Minibinder variants against a nuclear transport factor 2 family protein

The target is a nuclear transport factor 2 family protein with the sequence: MRHDTYQKIIENYIDAYNSFDIDRMLLDMHDDIKFENTSNGEINLTTNGIAELRNQAELARHLFRERKQTITGIKFNADQVEVKIDYYGILAVDFSDELKTGDVIELKGSSIFRFKDNKIIELKDIG

The starting minibinder has the sequence: MPRRFRSERELYEALLAFAEEVARELGDQVARYGPNRLIRLLLAALVVAKNPGEPLEAFRALPEEDQEAVRAIAEYLREKKRERQ

Backbone model:
Amino acid sequence: MRHDTYQKIIENYIDAYNSFDIDRMLLDMHDDIKFENTSNGEINLTTNGIAELRNQAELARHLFRERKQTITGIKFNADQVEVKIDYYGILAVDFSDELKTGDVIELKGSSIFRFKDNKIIELKDIG
Amino acid sequence: MPRRFRSERELYEALLAFAEEVARELGDQVARYGPNRLIRLLLAALVVAKNPGEPLEAFRALPEEDQEAVRAIAEYLREKKRERQ
């Protein structure tokens, strides 16, 4: 019951991400949402509150011509859900001669969602 | 030919190399930022450089100091692109 609700919220978030639909991505997020991205064992990005997360999401969607997260596993533990994710994206911008438009990003990672009042209150992306 | 990145380490190393180039070239304009913060500002600058007439609301929400840095980086990126042509 509760885990079915969490799963539906997560599936909507992933579908919205893949559709570049920022409003839908944020639909089930708590106003006090904390977002963290961890790369190579270190947190390299944190946002606090829905306004900061929206700003980050708007920037990120402009970087990709195509992007897709695919769920490959899901594990429930009380108010937390860990999701294994395959990431695919094609860059829409040039960073440098070595990272530019058309480059393909294929990564495996996970996302940990924590819930409060049937809203996502914490999201950790782990690469 | 497009490059394919299959590990986060590989992608981060490419982003870090670019951030180091920007730090070297812009000096004091961005000297206050550590590498992860600078990478974040570079992402904003790339979007601004691509869309110079209508900057995103996300850009305008940054502190004024960060907006100045993003504009400096965006100008550098546009100048670098012109030099390659």

Every structure and binding effect described here is computed, not measured.

Step 1 makes the binder mutations S7→I + A44→T, and predicted affinity decreases sharply. In the starting design, binder loop residue S7 only grazes target E106 and L107, while A44 in the binder's second helix rests against target L59. Both replacements are larger and β-branched, which may be awkward at either site. The variant cannot be placed reliably on the target, so the cause stays open, and the starting sequence remains the working design.

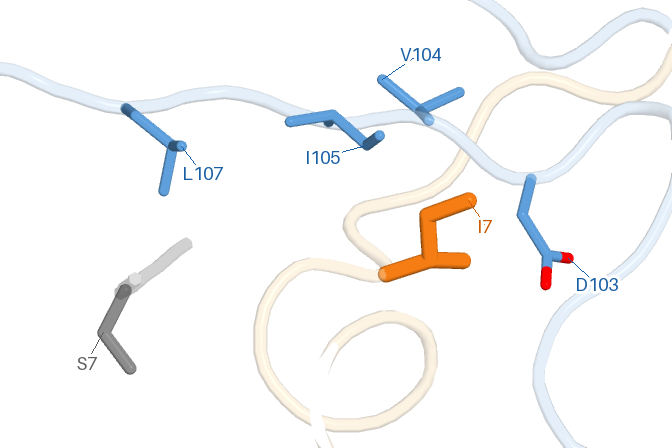
Binder S7→I overlaid on the earlier pose near target D103, V104, I105 and L107, with the old side chain gray, the new one orange and target residues blue. Only one of the repeated predictions is pictured each time, with dashes for its possible hydrogen bonds; the description keeps to bonds found in a majority of the models.

Step 2, A58→T, leaves predicted affinity essentially unchanged. The alanine, in the binder's third helix, lies against target N55 and L59, and threonine keeps only the N55 contact. The position seems to accept a slightly larger, more polar side chain without profiting from it, and the mutation is not kept.

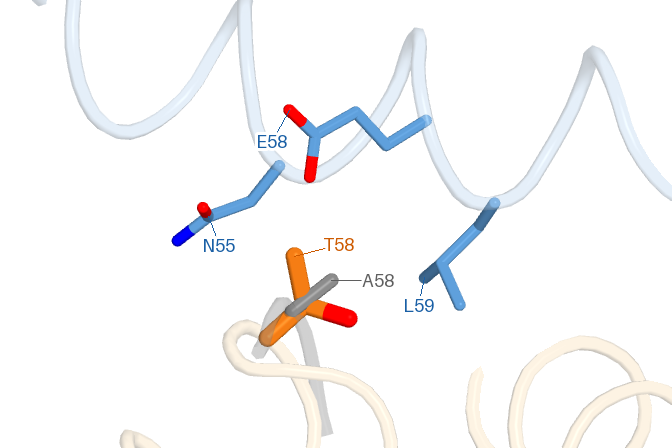
Binder A58→T beside target N55, E58 and L59.

With R6→F + R40→I, step 3 gives a poorer predicted binder. Binder R6 forms a salt bridge from its loop to target E106, and binder R40 in the second helix leans on target L45. No dependable model of the variant complex shows what replaces these contacts. Exchanging charged side chains for hydrophobic ones may be unfavorable in these partly polar surroundings, but neither mutation can be blamed alone. Both arginines stay.

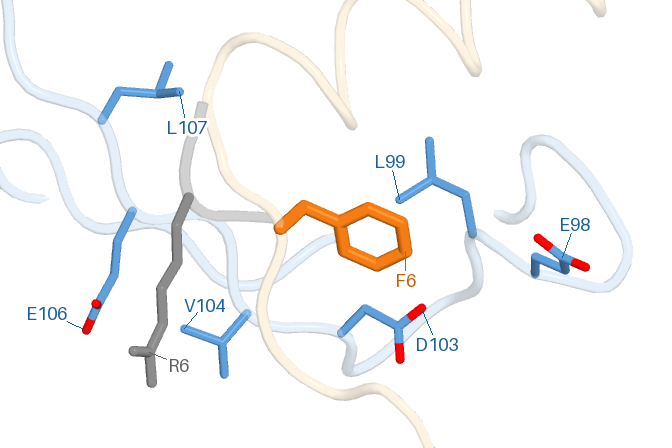
Binder R6→F with target E98, L99, D103, V104, E106 and L107.

Step 4 tries L11→V + A61→M, and the predicted effect is neutral. In the binder's first helix, L11 touches target L99 and I105, whereas the shorter valine reaches only I105. In the third helix, binder A61 scarcely reaches target N55, while methionine settles against target A51 and N55. A loss and a gain may cancel, or both may be unimportant. Neither mutation is carried forward.

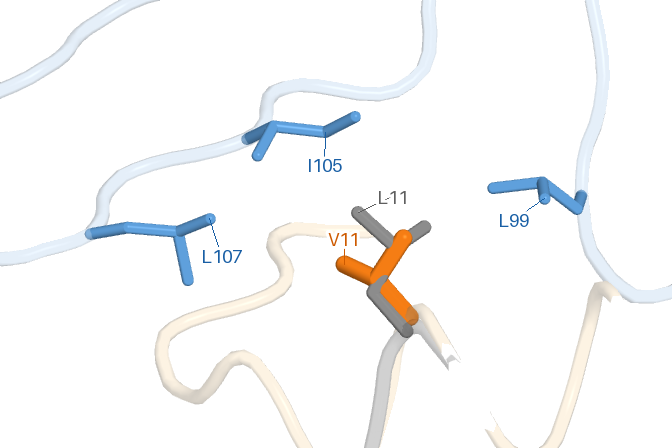
Binder L11→V near target L99, I105 and L107.

Step 5 introduces F18→V + E57→G, and predicted affinity increases greatly. Binder F18 in the first helix contacts target F95 and S96, and valine retains only F95. Binder E57 in the third helix has no lasting partner on the target, and glycine merely brushes target N55.

The wider interface shifts as well. Binder E8 now meets target L107, binder R40 hydrogen-bonds to target Q56, and binder L42 reaches target F95. Meanwhile binder N36, L43 and A44 draw away from target N44, L63 and L59, respectively. A smaller side chain beside target F95 may let the helices reseat, although the lost charge or added flexibility at binder position 57 could also contribute. The mutations are not tested separately, and both enter the working design.

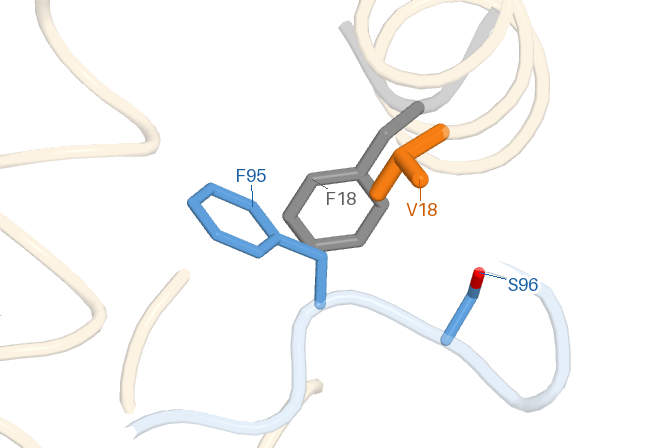
Binder F18→V next to target F95 and S96.

In step 6, R4→H + F5→Y performs on a par with the working design in silico. Both residues lie in the binder strand that pairs with a target strand. Histidine still lies against target V104 and E106, with a hydrogen bond to E106 in place of the salt bridge. Tyrosine keeps the ring against target L99 and D103, touches target I105 and adds a hydrogen bond to the backbone of target E98. Its main-chain bonds to target V104 and E106 persist, which may be why so little changes. The pair is set aside.

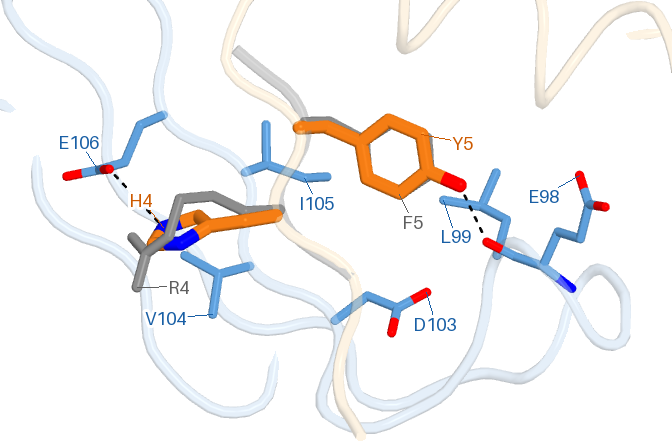
Binder R4→H + F5→Y with target E98, L99 and D103 through E106.

Step 7 is L46→A, which yields a much better predicted binder. This residue in the binder's second helix contacts target V93 and F95 as either leucine or alanine. The gains appear elsewhere: binder K50 comes against target V93, binder L77 against target F95, and binder N36 hydrogen-bonds to target E42. Here the benefit belongs to a single mutation. A likely reading is that leucine holds the target loop slightly away, while a methyl group lets it sit closer to the surrounding helices. The working design takes on A46.

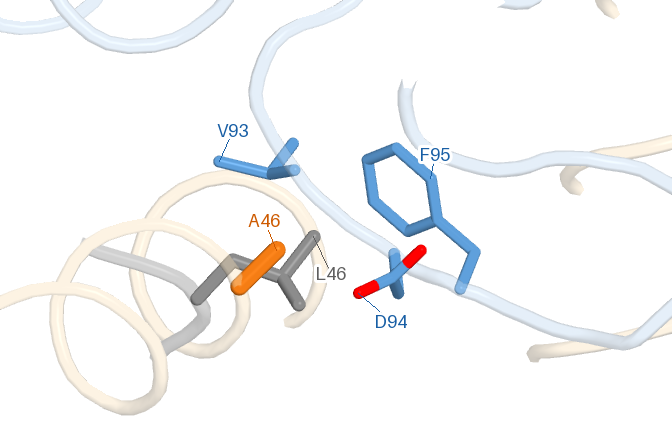
Binder L46→A beside target V93, D94 and F95.

R6→H, in step 8, has no appreciable predicted effect. The binder loop loses its salt bridge to target E106, and histidine only skims target E106 and L107. That bridge therefore looks dispensable, and its loss alone is an unlikely explanation for step 3. The working design keeps R6.

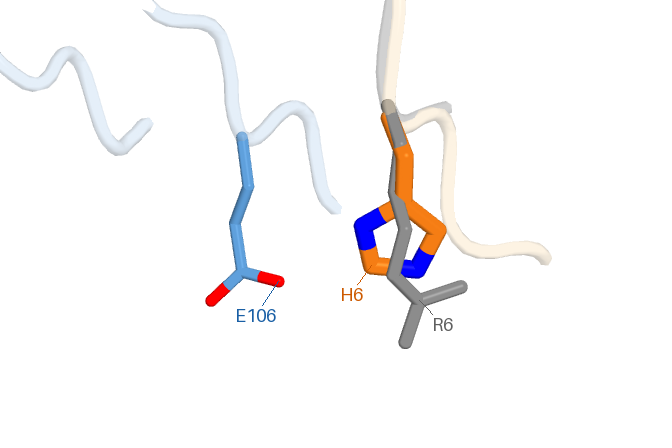
Binder R6→H near target E106.

Predicted affinity holds steady in step 9 with R40→Q. The binder's arginine lies along target L45 and hydrogen-bonds to target Q56, whereas glutamine makes only glancing contact with target N44 and L45. The hydrogen bond that appears in step 5 thus seems to contribute little. The mutation is not adopted.

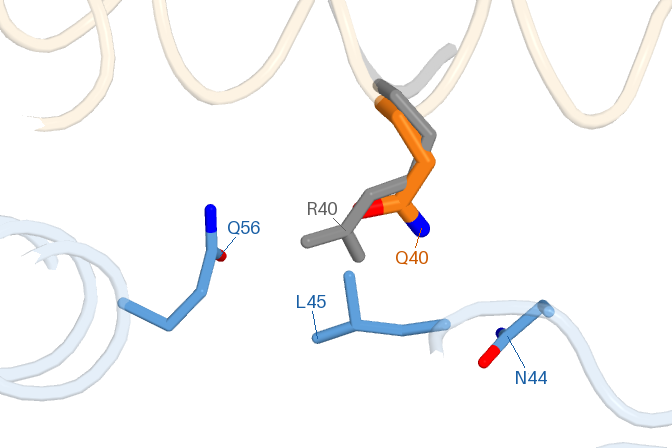
Binder R40→Q with target N44, L45 and Q56.

Step 10 combines R3→K + E8→I and gives a comparable predicted binder. In the binder strand, lysine preserves arginine's salt bridge to target E98 and its backbone hydrogen bonds to target D103 and V104, as suits an exchange that conserves charge. In the first helix, binder E8 hydrogen-bonds to target S39 and touches target L107 and G127. Isoleucine cannot make that bond and simply rests against S39 and G127. The working design is unchanged.

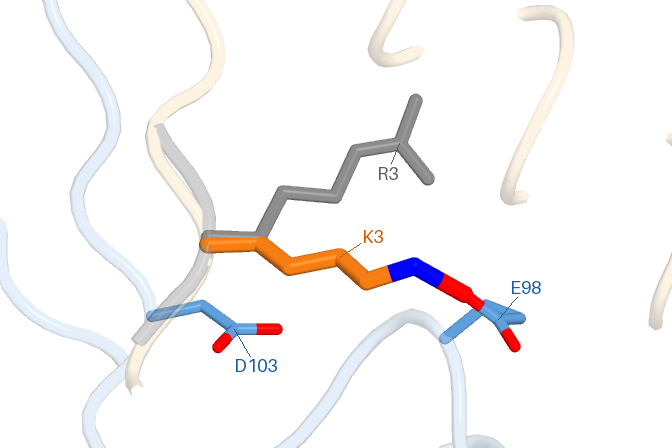
Binder R3→K beside target E98 and D103.

For E8→Q + L11→V in step 11, the predicted effect is negligible. Glutamine stays against target L107 and G127 without the hydrogen bond to target S39, and valine again keeps target I105 while losing target L99. The salt bridge from binder R3 to target E98 also disappears. None of the lost contacts appears essential, but nothing is gained and neither mutation is retained.

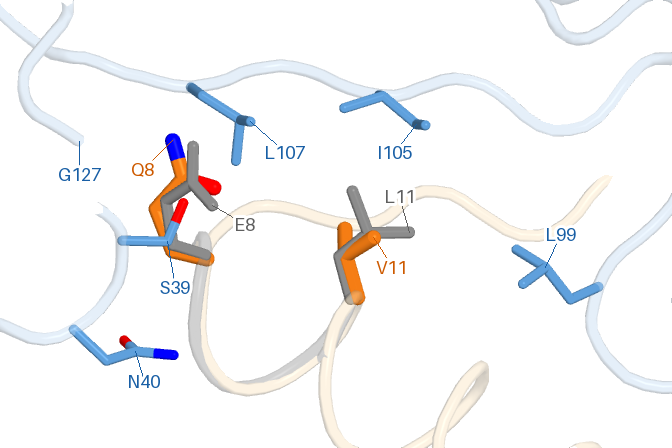
Binder E8→Q + L11→V among target S39, N40, L99, I105, L107 and G127.

Step 12, K50→R + A61→S, roughly matches the working design in silico. From the binder's second helix, arginine does what lysine does, donating a hydrogen bond to the backbone of target A92 and lying against target V93. Serine, like alanine, is only just within reach of target N55. The unchanged contacts fit the outcome, and both mutations are dropped.

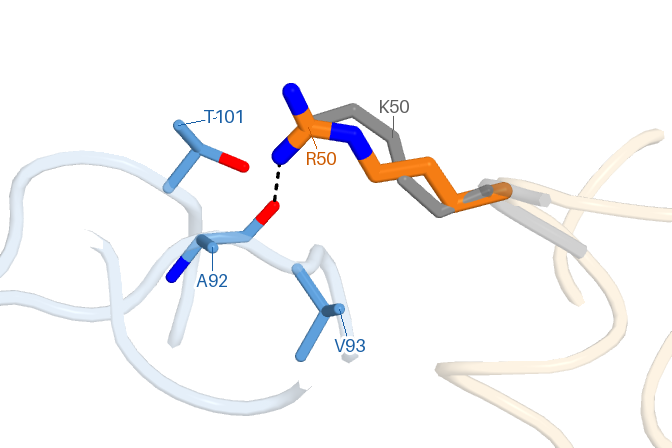
Binder K50→R near target A92, V93 and T101.

Step 13 makes L15→H + R40→A, with little change in predicted affinity. Histidine in the binder's first helix keeps leucine's contacts with target F95 and L99, perhaps because its ring covers a similar surface, though binder L11 loses target L99. Alanine gives up arginine's contacts with target L45 and Q56, further evidence that binder position 40 carries little of the interface. The working design stays as it is.

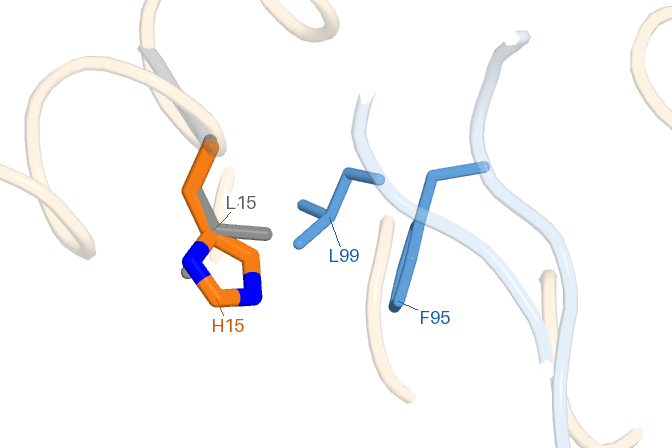
Binder L15→H with target F95 and L99.

In step 14, M1→G + E8→K is neither a better nor a poorer predicted binder. The binder's terminal methionine has no stable target contact, and glycine just grazes target K100. Lysine keeps glutamate's contacts with target L107 and G127 but loses the bond to target S39. Since even charge reversal is tolerated, binder position 8 appears to have no strong chemical preference. Neither mutation goes forward.

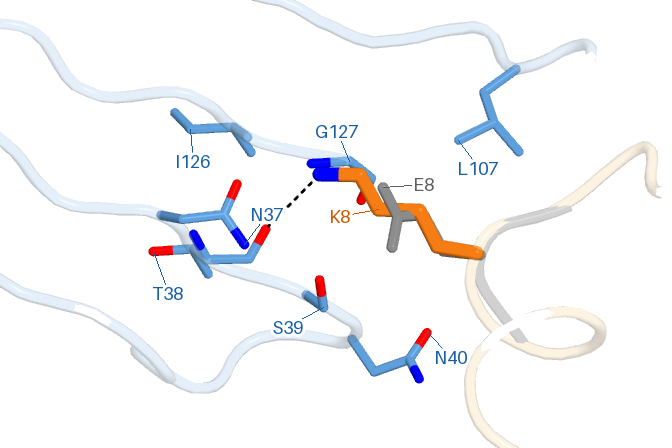
Binder E8→K near target N37 through N40, L107, I126 and G127.

Step 15 tests F5→N + A44→F, and the predicted effect is negative. Binder F5 sets its ring against target L99, D103 and I105 while its backbone pairs with target V104 and E106. Asparagine retains only a faint contact with E106. Binder R3 also loses its backbone bonds and salt bridge, and binder R6 turns to target E98 and D103, suggesting that the strand has slipped.

In the second helix, the new phenylalanine presses on target L59, which alanine hardly reaches, and binder L43 regains target L63. Losing the strand's aromatic anchor is a plausible cause of the decline, but the bulk at binder position 44 could also displace the binder. Both mutations are discarded.

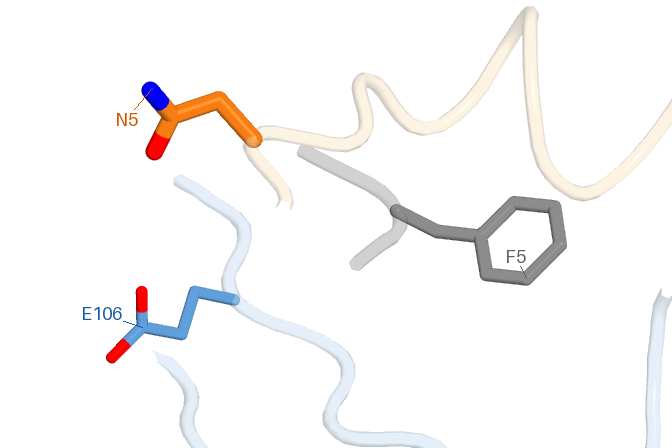
Binder F5→N near target E106, with the earlier binder overlaid on the new pose.

With L43→Y + R84→N in step 16, predicted affinity stays about level. Tyrosine in the binder's second helix keeps leucine's contact with target F95 and extends to target L63. In the fourth helix, binder R84 touches target S96 and forms a salt bridge with target D97, while asparagine contacts and hydrogen-bonds to D97 alone. There seems to be room for a ring at binder position 43, although opposing effects could be hidden in the pair. Neither is taken up.

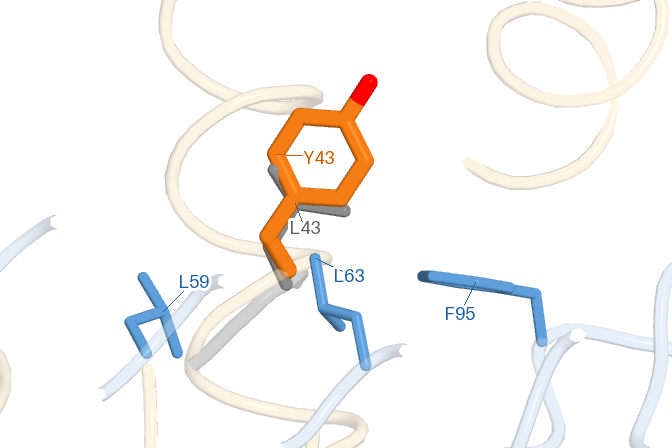
Binder L43→Y beside target L59, L63 and F95.

Step 17, V47→S + K81→H, underperforms the working design in silico. Binder V47 in the second helix fits against target L59, H62 and L63. Serine stays on L59 and hydrogen-bonds to its backbone but loses H62 and L63. In the fourth helix, binder K81 forms a salt bridge with target D94, whereas histidine touches target D94 and S96 without one. Binder R84 also loses its close packing with target S96 and D97, though binder L43 gains target L63. Reduced hydrophobic cover, the missing charge pair or both may be responsible, and the mutations are not kept.

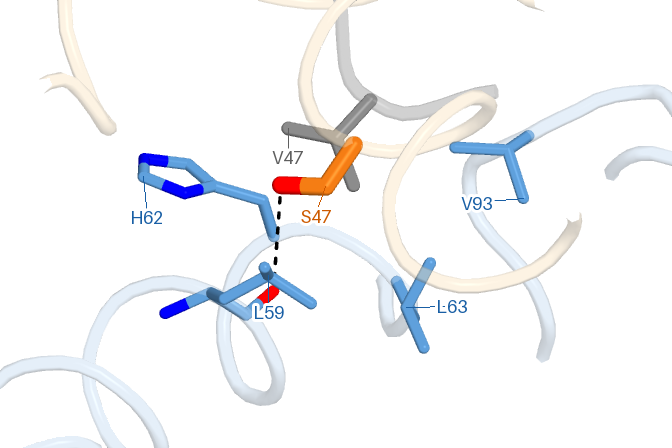
Binder V47→S with target L59, H62, L63 and V93.

The best design of the series is the one from step 7, carrying F18→V + L46→A + E57→G. It is a far better predicted binder than the start, and its interface is modelled with confidence. Its sequence is: MPRRFRSERELYEALLAVAEEVARELGDQVARYGPNRLIRLLLAAAVVAKNPGEPLGAFRALPEEDQEAVRAIAEYLREKKRERQ

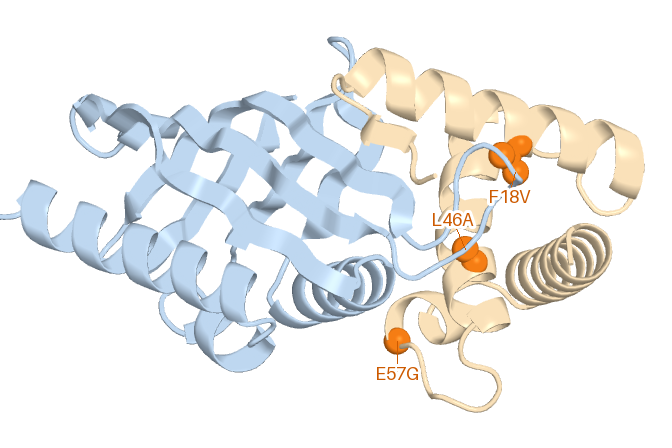
The whole final complex, with the target pale blue, the binder pale orange and side chains that differ from the start as orange spheres.

The predictions favor a binder that surrounds target F95 and the nearby V93 with hydrophobic side chains without crowding them. Binder L15, V18, L42, L43, A46 and L77 form this surface. The clearest preference is for alanine over leucine at binder position 46, while valine at 18 is supported only together with glycine at 57. The models also favor a binder strand, residues 3 to 5, paired with target D103 through E106, with an aromatic ring at position 5 against target L99 and I105. A compact hydrophobic residue at binder position 47 covers target L59, H62 and L63. Around the target loop, lysine or arginine at binder position 50 reaches the backbone of target A92, and binder K81 pairs with target D94.

Binder positions 8, 11, 58 and 61 tolerate the substitutions tried without predicted gain, as do position 6 with histidine and position 40 with glutamine or alanine. The unfavorable changes all come in pairs, so the cautions apply to pairs. The predictions argue against β-branched residues at binder positions 7 and 44, hydrophobic replacements at 6 and 40, removing the ring at 5 while adding one at 44, and making 47 polar while giving up the salt bridge at 81.